The target was a beta/gamma crystallin from Apiospora: MKWTNTLLSLAFTAKTILASPIVPNIMDRSRGIEVYKLTVSGLTTYNNSGNRELNGQVLRMKANKIGVYGGGDNYMTVQVYPASSQKSGCTTLHTYPIGIVDHAVAVSGQGPFRDFVDVTMPAGMSASNAATTDWNSFQMAEDHLKLDVGGQWVAFPDPDEGWNVKWFDGKSTVNQNFLPINIKYTKVNN

The starting design was a 66-residue minibinder: MRVEIRDADFPQSREELERIARELEEFFGENPLYAGARAYIYKEGDEVWAELELDRLRIRFPLPKR

Predicted structure:
Amino acid sequence: MKWTNTLLSLAFTAKTILASPIVPNIMDRSRGIEVYKLTVSGLTTYNNSGNRELNGQVLRMKANKIGVYGGGDNYMTVQVYPASSQKSGCTTLHTYPIGIVDHAVAVSGQGPFRDFVDVTMPAGMSASNAATTDWNSFQMAEDHLKLDVGGQWVAFPDPDEGWNVKWFDGKSTVNQNFLPINIKYTKVNN
Amino acid sequence: MRVEIRDADFPQSREELERIARELEEFFGENPLYAGARAYIYKEGDEVWAELELDRLRIRFPLPKR
Repeated sequence: MKWTNTLLSLAFTAKTILASPIVPNIMDRSRGIEVYKLTVSGLTTYNNSGNRELNGQVLRMKANKIGVYGGGDNYMTVQVYPASSQKSGCTTLHTYPIGIVDHAVAVSGQGPFRDFVDVTMPAGMSASNAATTDWNSFQMAEDHLKLDVGGQWVAFPDPDEGWNVKWFDGKSTVNQNFLPINIKYTKVNN
Repeated sequence: MRVEIRDADFPQSREELERIARELEEFFGENPLYAGARAYIYKEGDEVWAELELDRLRIRFPLPKR
């Protein structure tokens, strides 16, 4: 890549010196747009979750799934900026910089648990996925994230590592293997 | 909501159980999903549980012993 406005992080951290493309950092290119990171807030008893830390952890992407993944910096941190939604009183939350292929967070699947995911907007959805995927219903209440429908964020153990975040719809009796959580949003400084 | 601590021989102290109960009341009390729910701390076998119960909704999860 030969852009004169090359992002420093790729040019020198790639070490490699060679000709890697540079994607603008959302924070660097979103002046005038507030960007938030997402963190887990749960009961203090979750602090004893063994080797699977949960409370206070930042949410990351593992493929398109959003959760707490303990592989260090192997997974990108989820950062979002809010934009208008077609639903009154709600917001969309976008994860990719303006001017490239747009992505947003969503809940996807059918009850009782829907996966918290990153999806390509709007061309990333087939008709069948559109019926079970919701990116329009988020609300940033006080200091936590919710949907405009009844329910509860939960953490499920991932088969390999950490926790997958899901939205529980509150309609049936459910048992252990998940922990109820809140998701806090915090401005990214700078 | 009010959390009932059921009568049992808990490994936790009563003070710790009451602290957990207050935390549960605060954590779940602001979610309309749980309006009118009953909540319990109880022992089942060697495990201590927190449970929230409504007509069609029952959520329970373990509490660490220490």

Every structure and outcome described here was computed, and none was measured.

The site combined a hydrophobic patch around target Leu43 and Pro180 with a second surface around Phe168 and Gly170. On the binder, Leu24, Phe27 and Phe28 of the first helix and Phe61 of the third strand covered the patch, while Leu57 and Ile59 met target Phe168. A binder loop carrying Asn31, Leu33 and Tyr34 lay against target Gly151 and Gln152, and binder Glu23 hydrogen-bonded to target Thr44.

## Round 1: positions 28, 57 and 61

The calculation strongly disfavored p.Phe28Val/p.Leu57Tyr/p.Phe61Tyr relative to the starting design. Binder Phe28 and Phe61 had both rested on target Pro180, and Leu57 on target Phe168 and Gly170. The variant could not be placed reliably. Shrinking one hydrophobic side chain while adding hydroxyl groups nearby may have spoiled the fit, but no single swap could be blamed.

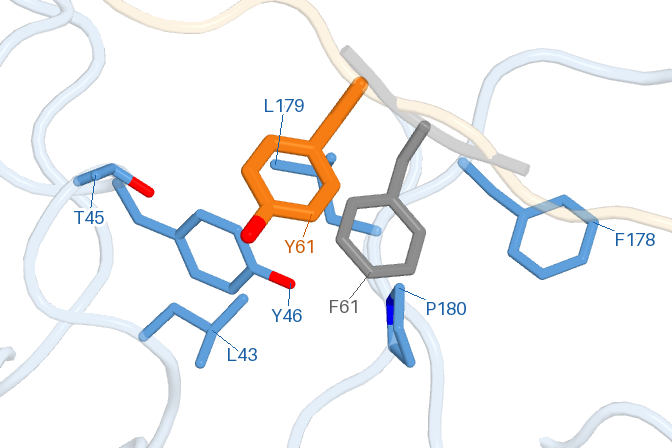
The p.Phe61Tyr swap, with the old side chain in gray, the new one in orange and target residues, including Leu43 and Pro180, in blue. These views use one predicted model apiece and draw its polar contacts as dashes; the description keeps to bonds found in a majority of the models.

## Round 2: position 27

The swap p.Phe27Arg was heavily disfavored. From the binder's helix, the phenyl ring had spanned target Gly42, Leu43, Pro180, Ile181 and Asn182, whereas arginine yielded no dependable complex. A charged group is costly to remove from water, and this largely nonpolar surface probably offered little in return.

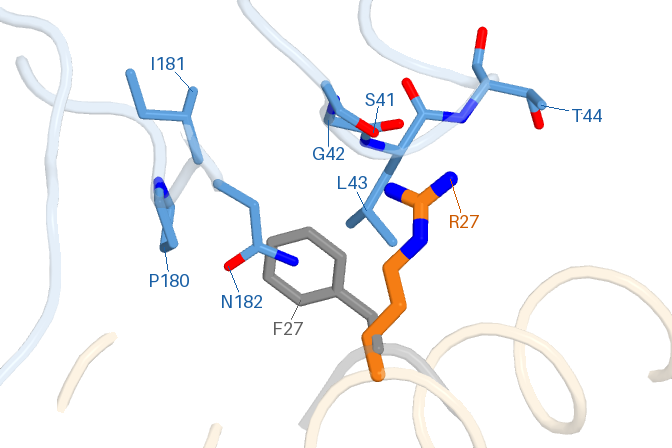
The p.Phe27Arg variant laid onto the earlier pose, beside target Leu43, Pro180, Ile181 and Asn182.

## Round 3: position 31

With p.Asn31Ser, the design was disfavored by the calculation. Asn31, in the binder's loop, had hydrogen-bonded to target Gln152 and the backbone of Gly151. With serine, the binder's placement became uncertain. Serine is also polar but shorter, so it may have been unable to reach the same partners.

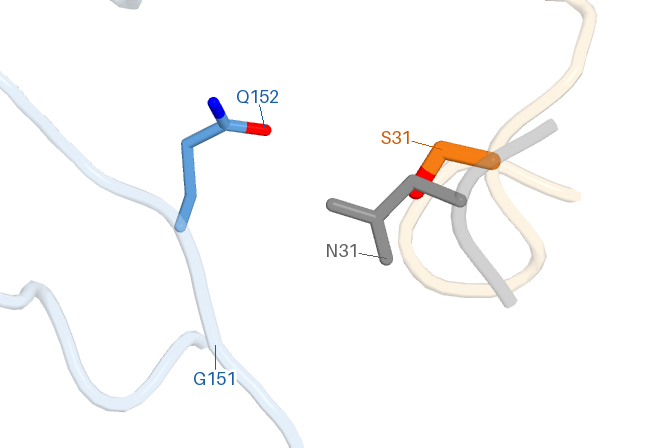
The p.Asn31Ser swap beside target Gly151 and Gln152.

## Round 4: position 61

The calculation disfavored p.Phe61Glu by a wide margin. Binder Phe61 had reached from the third strand to target Leu43 and Pro180, and no trustworthy arrangement emerged with glutamate. As at position 27, the likely cause was the exchange of a ring for a charge over the hydrophobic patch.

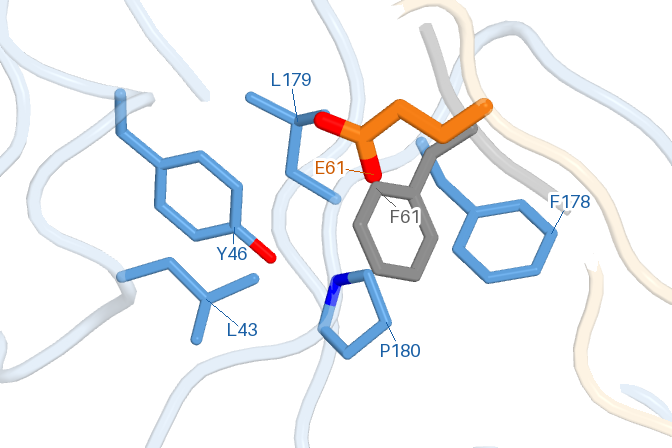
The p.Phe61Glu variant superimposed on the earlier pose, with target Leu43, Tyr46 and Pro180.

## Round 5: position 15

The swap p.Glu15Ala was neither favored nor disfavored, and it was not kept. Neither side chain at this helix position made lasting contact with the target, which probably explained the tolerance. Binder Arg19 gained a hydrogen bond to target Thr44, without evident benefit.

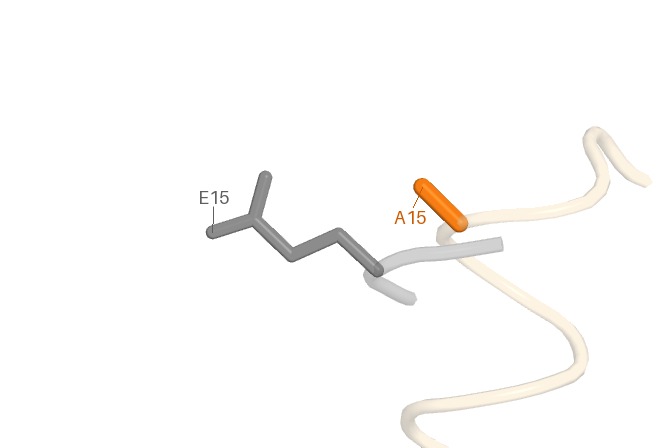
The p.Glu15Ala swap, with no target residue near enough to draw.

## Round 6: positions 27, 33 and 64

Together, p.Phe27Arg/p.Leu33Arg/p.Pro64Ile were strongly disfavored. Binder Phe27 had covered the hydrophobic patch, Leu33 had touched target Gly151 and Gly170, and Pro64 had met target Thr45. The new complex was too uncertain to interpret. Arginine at position 27 had been enough for a large setback in round 2, so little could be learned about its companions.

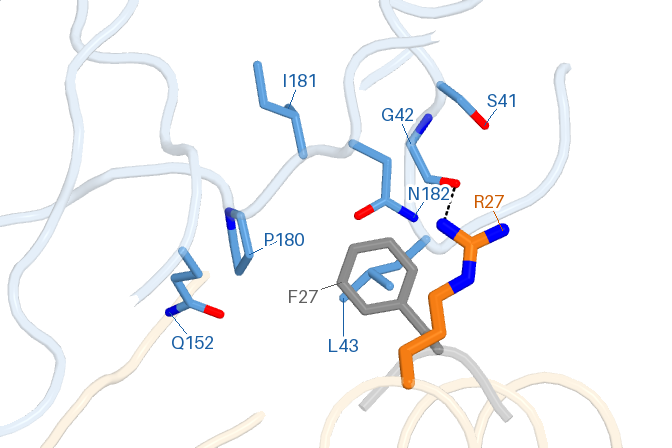
The p.Phe27Arg swap among target Leu43, Gln152, Pro180 and Asn182.

## Round 7: position 33

On its own, p.Leu33Tyr was sharply disfavored by the calculation. The binder's loop leucine had lain against target Gly151 and Gly170, while the tyrosine variant found no convincing position. Glycines let a partner come right up to the backbone, and a long, rigid phenol may have been too large for such close quarters.

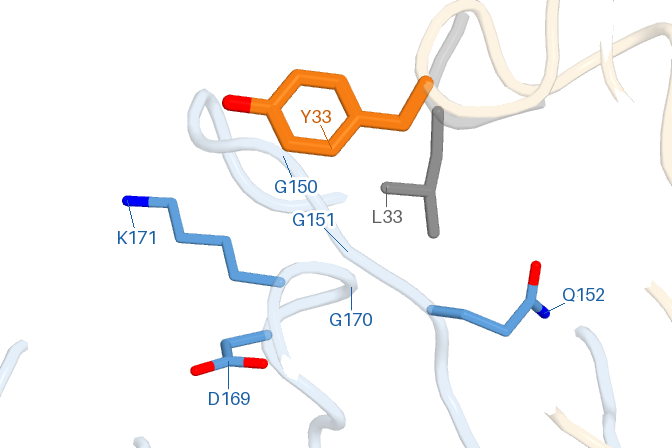
The p.Leu33Tyr swap near target Gly150, Gly151, Gln152 and Gly170.

## Round 8: positions 50, 53 and 57

The calculation disfavored p.Ala50Phe/p.Glu53Asp/p.Leu57Ile. Positions 50 and 53, on the binder's second strand, had no persistent target contact before or after. Binder Ile57 kept leucine's contact with target Gly170 but lost Phe168. Elsewhere, binder Phe27 left target Gly42 and binder Arg19 bonded to target Thr44. Losing the aromatic neighbor of position 57 was a plausible cost, although the swaps were not separated.

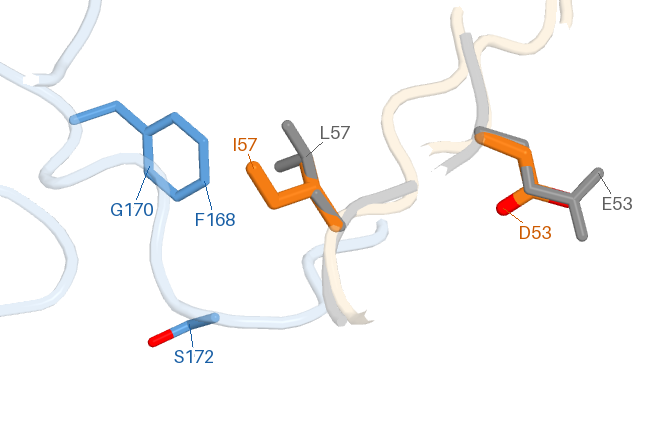
The p.Leu57Ile and p.Glu53Asp swaps, with target Phe168, Gly170 and Ser172.

## Round 9: position 60

The swap p.Arg60Pro was heavily disfavored, leaving the starting design as the running best. Binder Arg60 had only grazed target Val174, Asn175 and Gln176, yet the variant had no reliable placement. Proline lacks an amide hydrogen and restricts the backbone, so it probably distorted the third strand, which presented binder Leu57, Ile59 and Phe61.

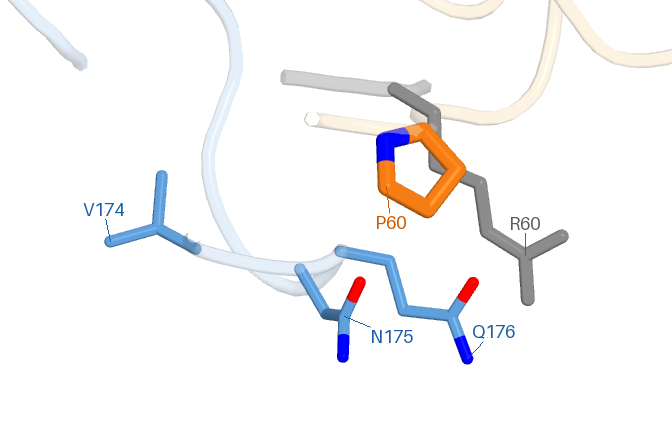
The p.Arg60Pro variant laid onto the earlier pose, near target Val174, Asn175 and Gln176.

## Round 10: position 33

The calculation favored p.Leu33Ile, and this variant became the running best. Isoleucine retained the contacts with target Gly151 and Gly170 and added Gly150. It has the same size as leucine but branches nearer the backbone, a shape that may have suited this glycine-rich surface.

Other contacts moved too. Binder Arg19, Arg56 and Phe61 gained target Thr44, Lys171 and Tyr46, respectively. Binder Leu57 and Ile59 lost target Gly170 and Phe168, respectively, and the backbone hydrogen bond between binder Arg58 and target Val174 disappeared. The benefit may therefore have involved a broader resettling.

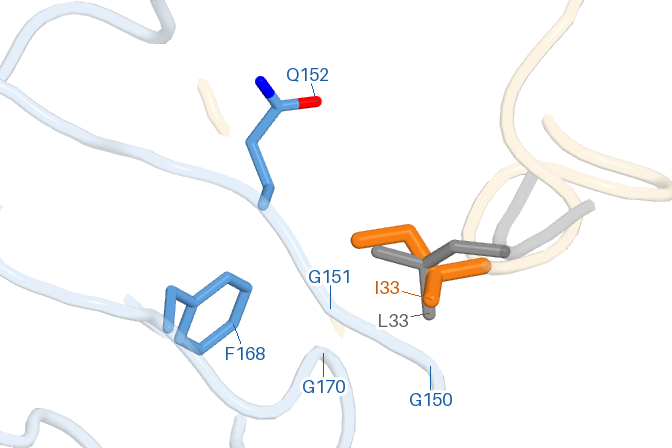
The p.Leu33Ile swap against target Gly150, Gly151, Phe168 and Gly170.

## Round 11: position 57

Against the new running best, p.Leu57His was disfavored. On the binder's third strand, leucine had touched target Phe168. Histidine instead lay along target Gly170 through Thr173 and hydrogen-bonded to the Gly170 backbone. Binder Ile59 regained target Phe168, while binder Arg56 lost target Lys171. The new contacts with a polar loop apparently did not repay the loss of leucine against an aromatic ring.

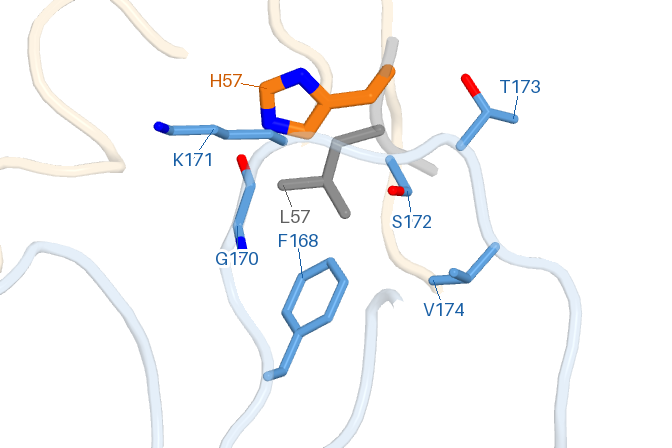
The p.Leu57His swap beside target Phe168 and Gly170 through Val174.

## Round 12: positions 10, 24 and 54

The combination p.Phe10Leu/p.Leu24Val/p.Leu54Arg was favored by the calculation and carried forward with Ile33. On the binder's second strand, Leu54 had made no lasting target contact, but Arg54 hydrogen-bonded to the backbone of target Gly170. In the helix, the shorter Val24 only brushed target Leu43, and loop position 10 stayed out of the interface. Binder Arg56 lost target Lys171.

Arginine's long reach to a backbone carbonyl was an attractive explanation, though the other swaps could have helped by altering the binder's own packing.

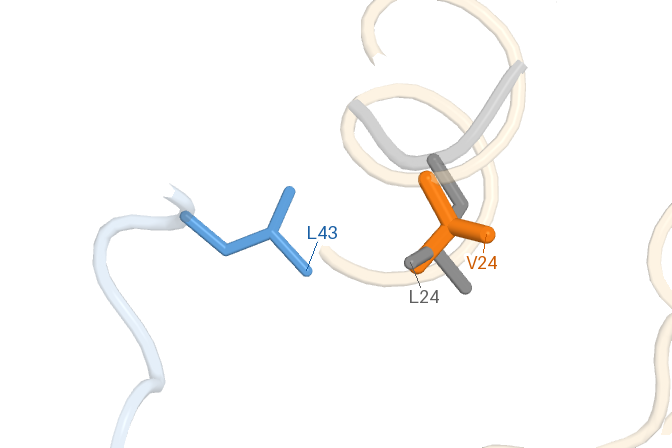
The p.Leu24Val swap next to target Leu43.

## Round 13: position 56

The calculation disfavored p.Arg56Trp. This binder loop position kept its backbone hydrogen bond with target Thr173, but traded contact with target Ser172 for Lys171. Tryptophan also bonded to the backbone of target Gly170, while binder Arg54 lost its own bond there. The two residues may have competed for one acceptor, with tryptophan the poorer partner.

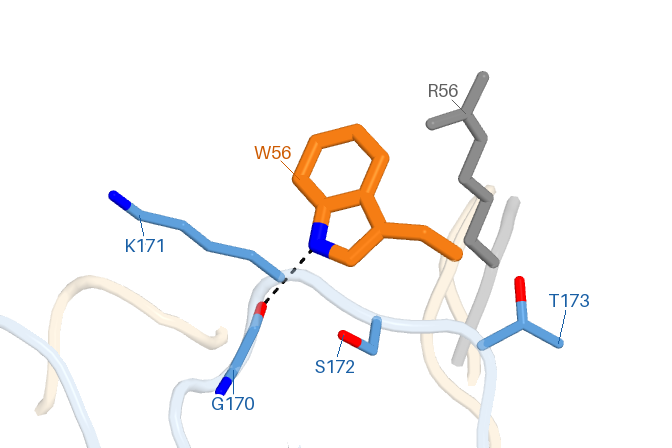
The p.Arg56Trp swap alongside target Gly170, Lys171, Ser172 and Thr173.

## Round 14: position 50

Made alone, p.Ala50Phe was favored and joined the running best. Neither residue at this second-strand position steadily touched the target, so direct contacts did not explain the result. Binder Phe28 gained target Leu43, binder Arg58 formed a backbone hydrogen bond to target Thr173, and binder Phe27 lost target Gly42, perhaps through an adjustment within the binder. The setback in round 8 thus probably came from the accompanying swaps, although the background had since changed.

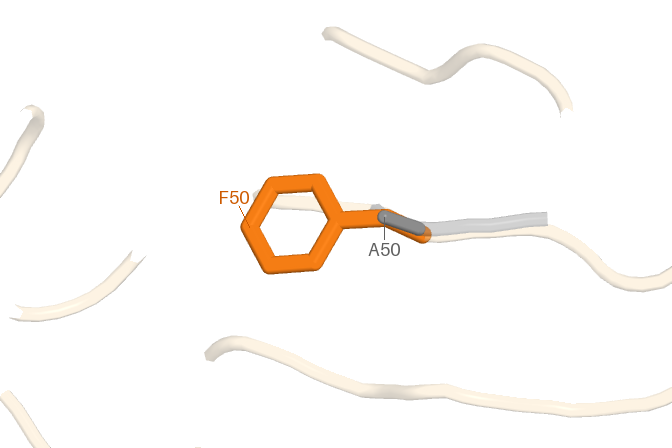
The p.Ala50Phe swap, with no target residue within drawing distance.

## Round 15: positions 27, 33 and 57

The set p.Phe27Met/p.Ile33Asp/p.Leu57Thr was strongly disfavored. Binder Met27 stayed on the hydrophobic patch but lost target Asn182. Binder Asp33 bonded to the backbone of target Gly151 while giving up Phe168 and Gly170, and binder Thr57 left target Phe168 and scarcely reached Gly170. The binder shifted, and its Tyr34 parted from target Gln152. Although binder Ile59 picked up target Phe168, polar replacements around that ring were a likely part of the cost.

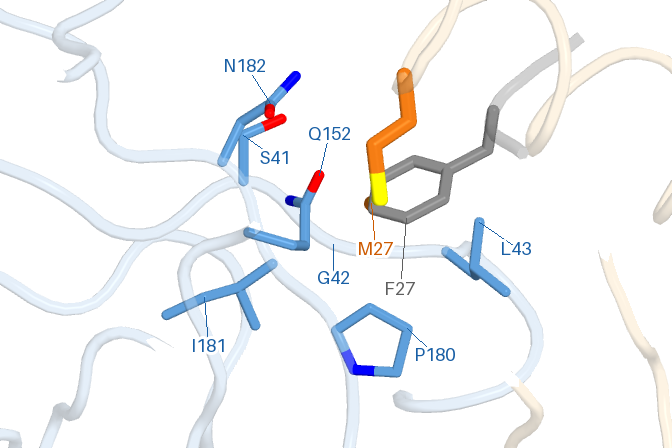
The p.Phe27Met swap among target Gly42, Leu43, Pro180, Ile181 and Asn182.

## Round 16: positions 28, 56 and 57

By a large margin, the calculation disfavored p.Phe28Met/p.Arg56Val/p.Leu57Val. Binder Phe28 had covered target Leu43 and Pro180, whereas methionine made no consistent contact. Binder Val56 still bonded to target Thr173 but left Ser172, and binder Val57 kept target Phe168 without Gly170. Binder Ile33 also slipped from target Gly150 and Phe168. Thinner coverage of both surfaces may have been responsible, but the shares could not be assigned.

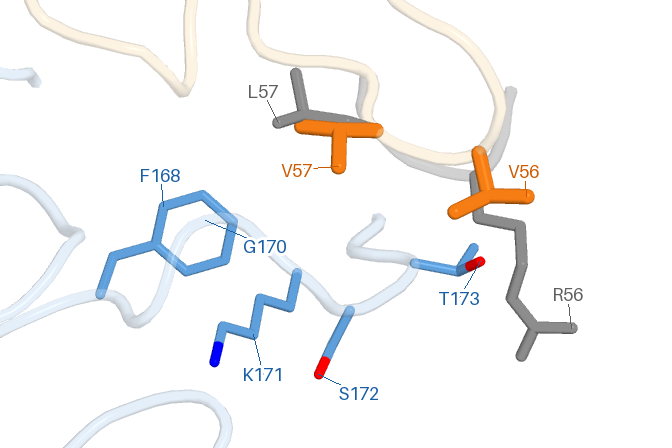
The p.Leu57Val and p.Arg56Val swaps near target Phe168, Gly170, Ser172 and Thr173.

## Round 17: positions 33, 54 and 57

The swaps p.Ile33Tyr/p.Arg54Asp/p.Leu57Val were heavily disfavored, and the running best stood. The original binder residues had all converged on target Gly170, and the variant gave no credible complex. Tyrosine at position 33 had already done badly alone. Aspartate, which cannot ordinarily donate a side-chain hydrogen bond to a carbonyl, may have added to the damage.

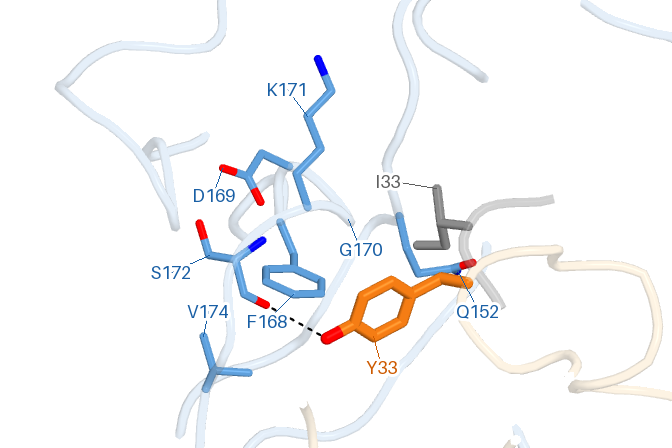
The p.Ile33Tyr swap beside target Gln152, Phe168 and Gly170.

## The resulting design

The overall best was the design from round 14: MRVEIRDADLPQSREELERIAREVEEFFGENPIYAGARAYIYKEGDEVWFELERDRLRIRFPLPKR

It carried p.Phe10Leu/p.Leu24Val/p.Leu33Ile/p.Ala50Phe/p.Leu54Arg. The calculation strongly favored it over the starting design and predicted its interface with confidence.

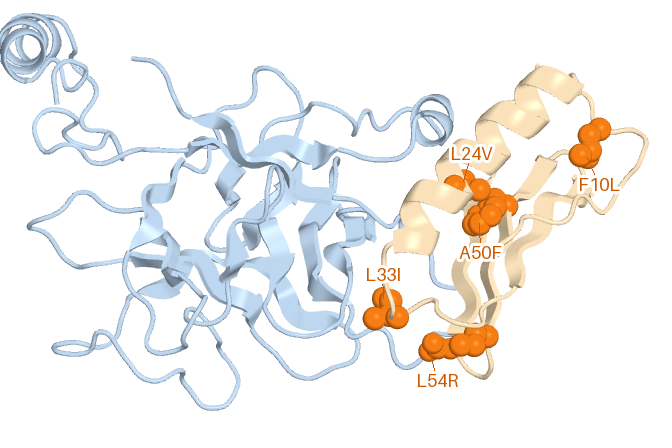
The whole final complex, with the target in pale blue, the binder in pale orange and the side chains that differed from the start as orange spheres.

The predictions favored aromatic coverage of the patch around target Leu43 and Pro180, supplied by binder Phe27, Phe28 and Phe61. Charged replacements at 27 and 61 were each strongly disfavored alone, while the case for Phe28 rested on combined swaps. Around target Phe168 and its neighboring glycines, the preference was for medium-sized aliphatic side chains of particular shapes: isoleucine at binder position 33 and leucine at 57.

At the edges, the favored design used polar groups long enough to reach their partners. Binder Asn31 and Tyr34 bonded to target Gln152, binder Arg19 and Glu23 to target Thr44, and binder Arg54 to the backbone of target Gly170, though only Asn31 was tested alone. Away from the interface, the predictions preferred phenylalanine to alanine at binder position 50.

For predicted binding, the binder changes to avoid were charge over the hydrophobic patch, serine at 31, tyrosine at 33, tryptophan at 56, histidine at 57 and proline at 60, within the strand that faced the target.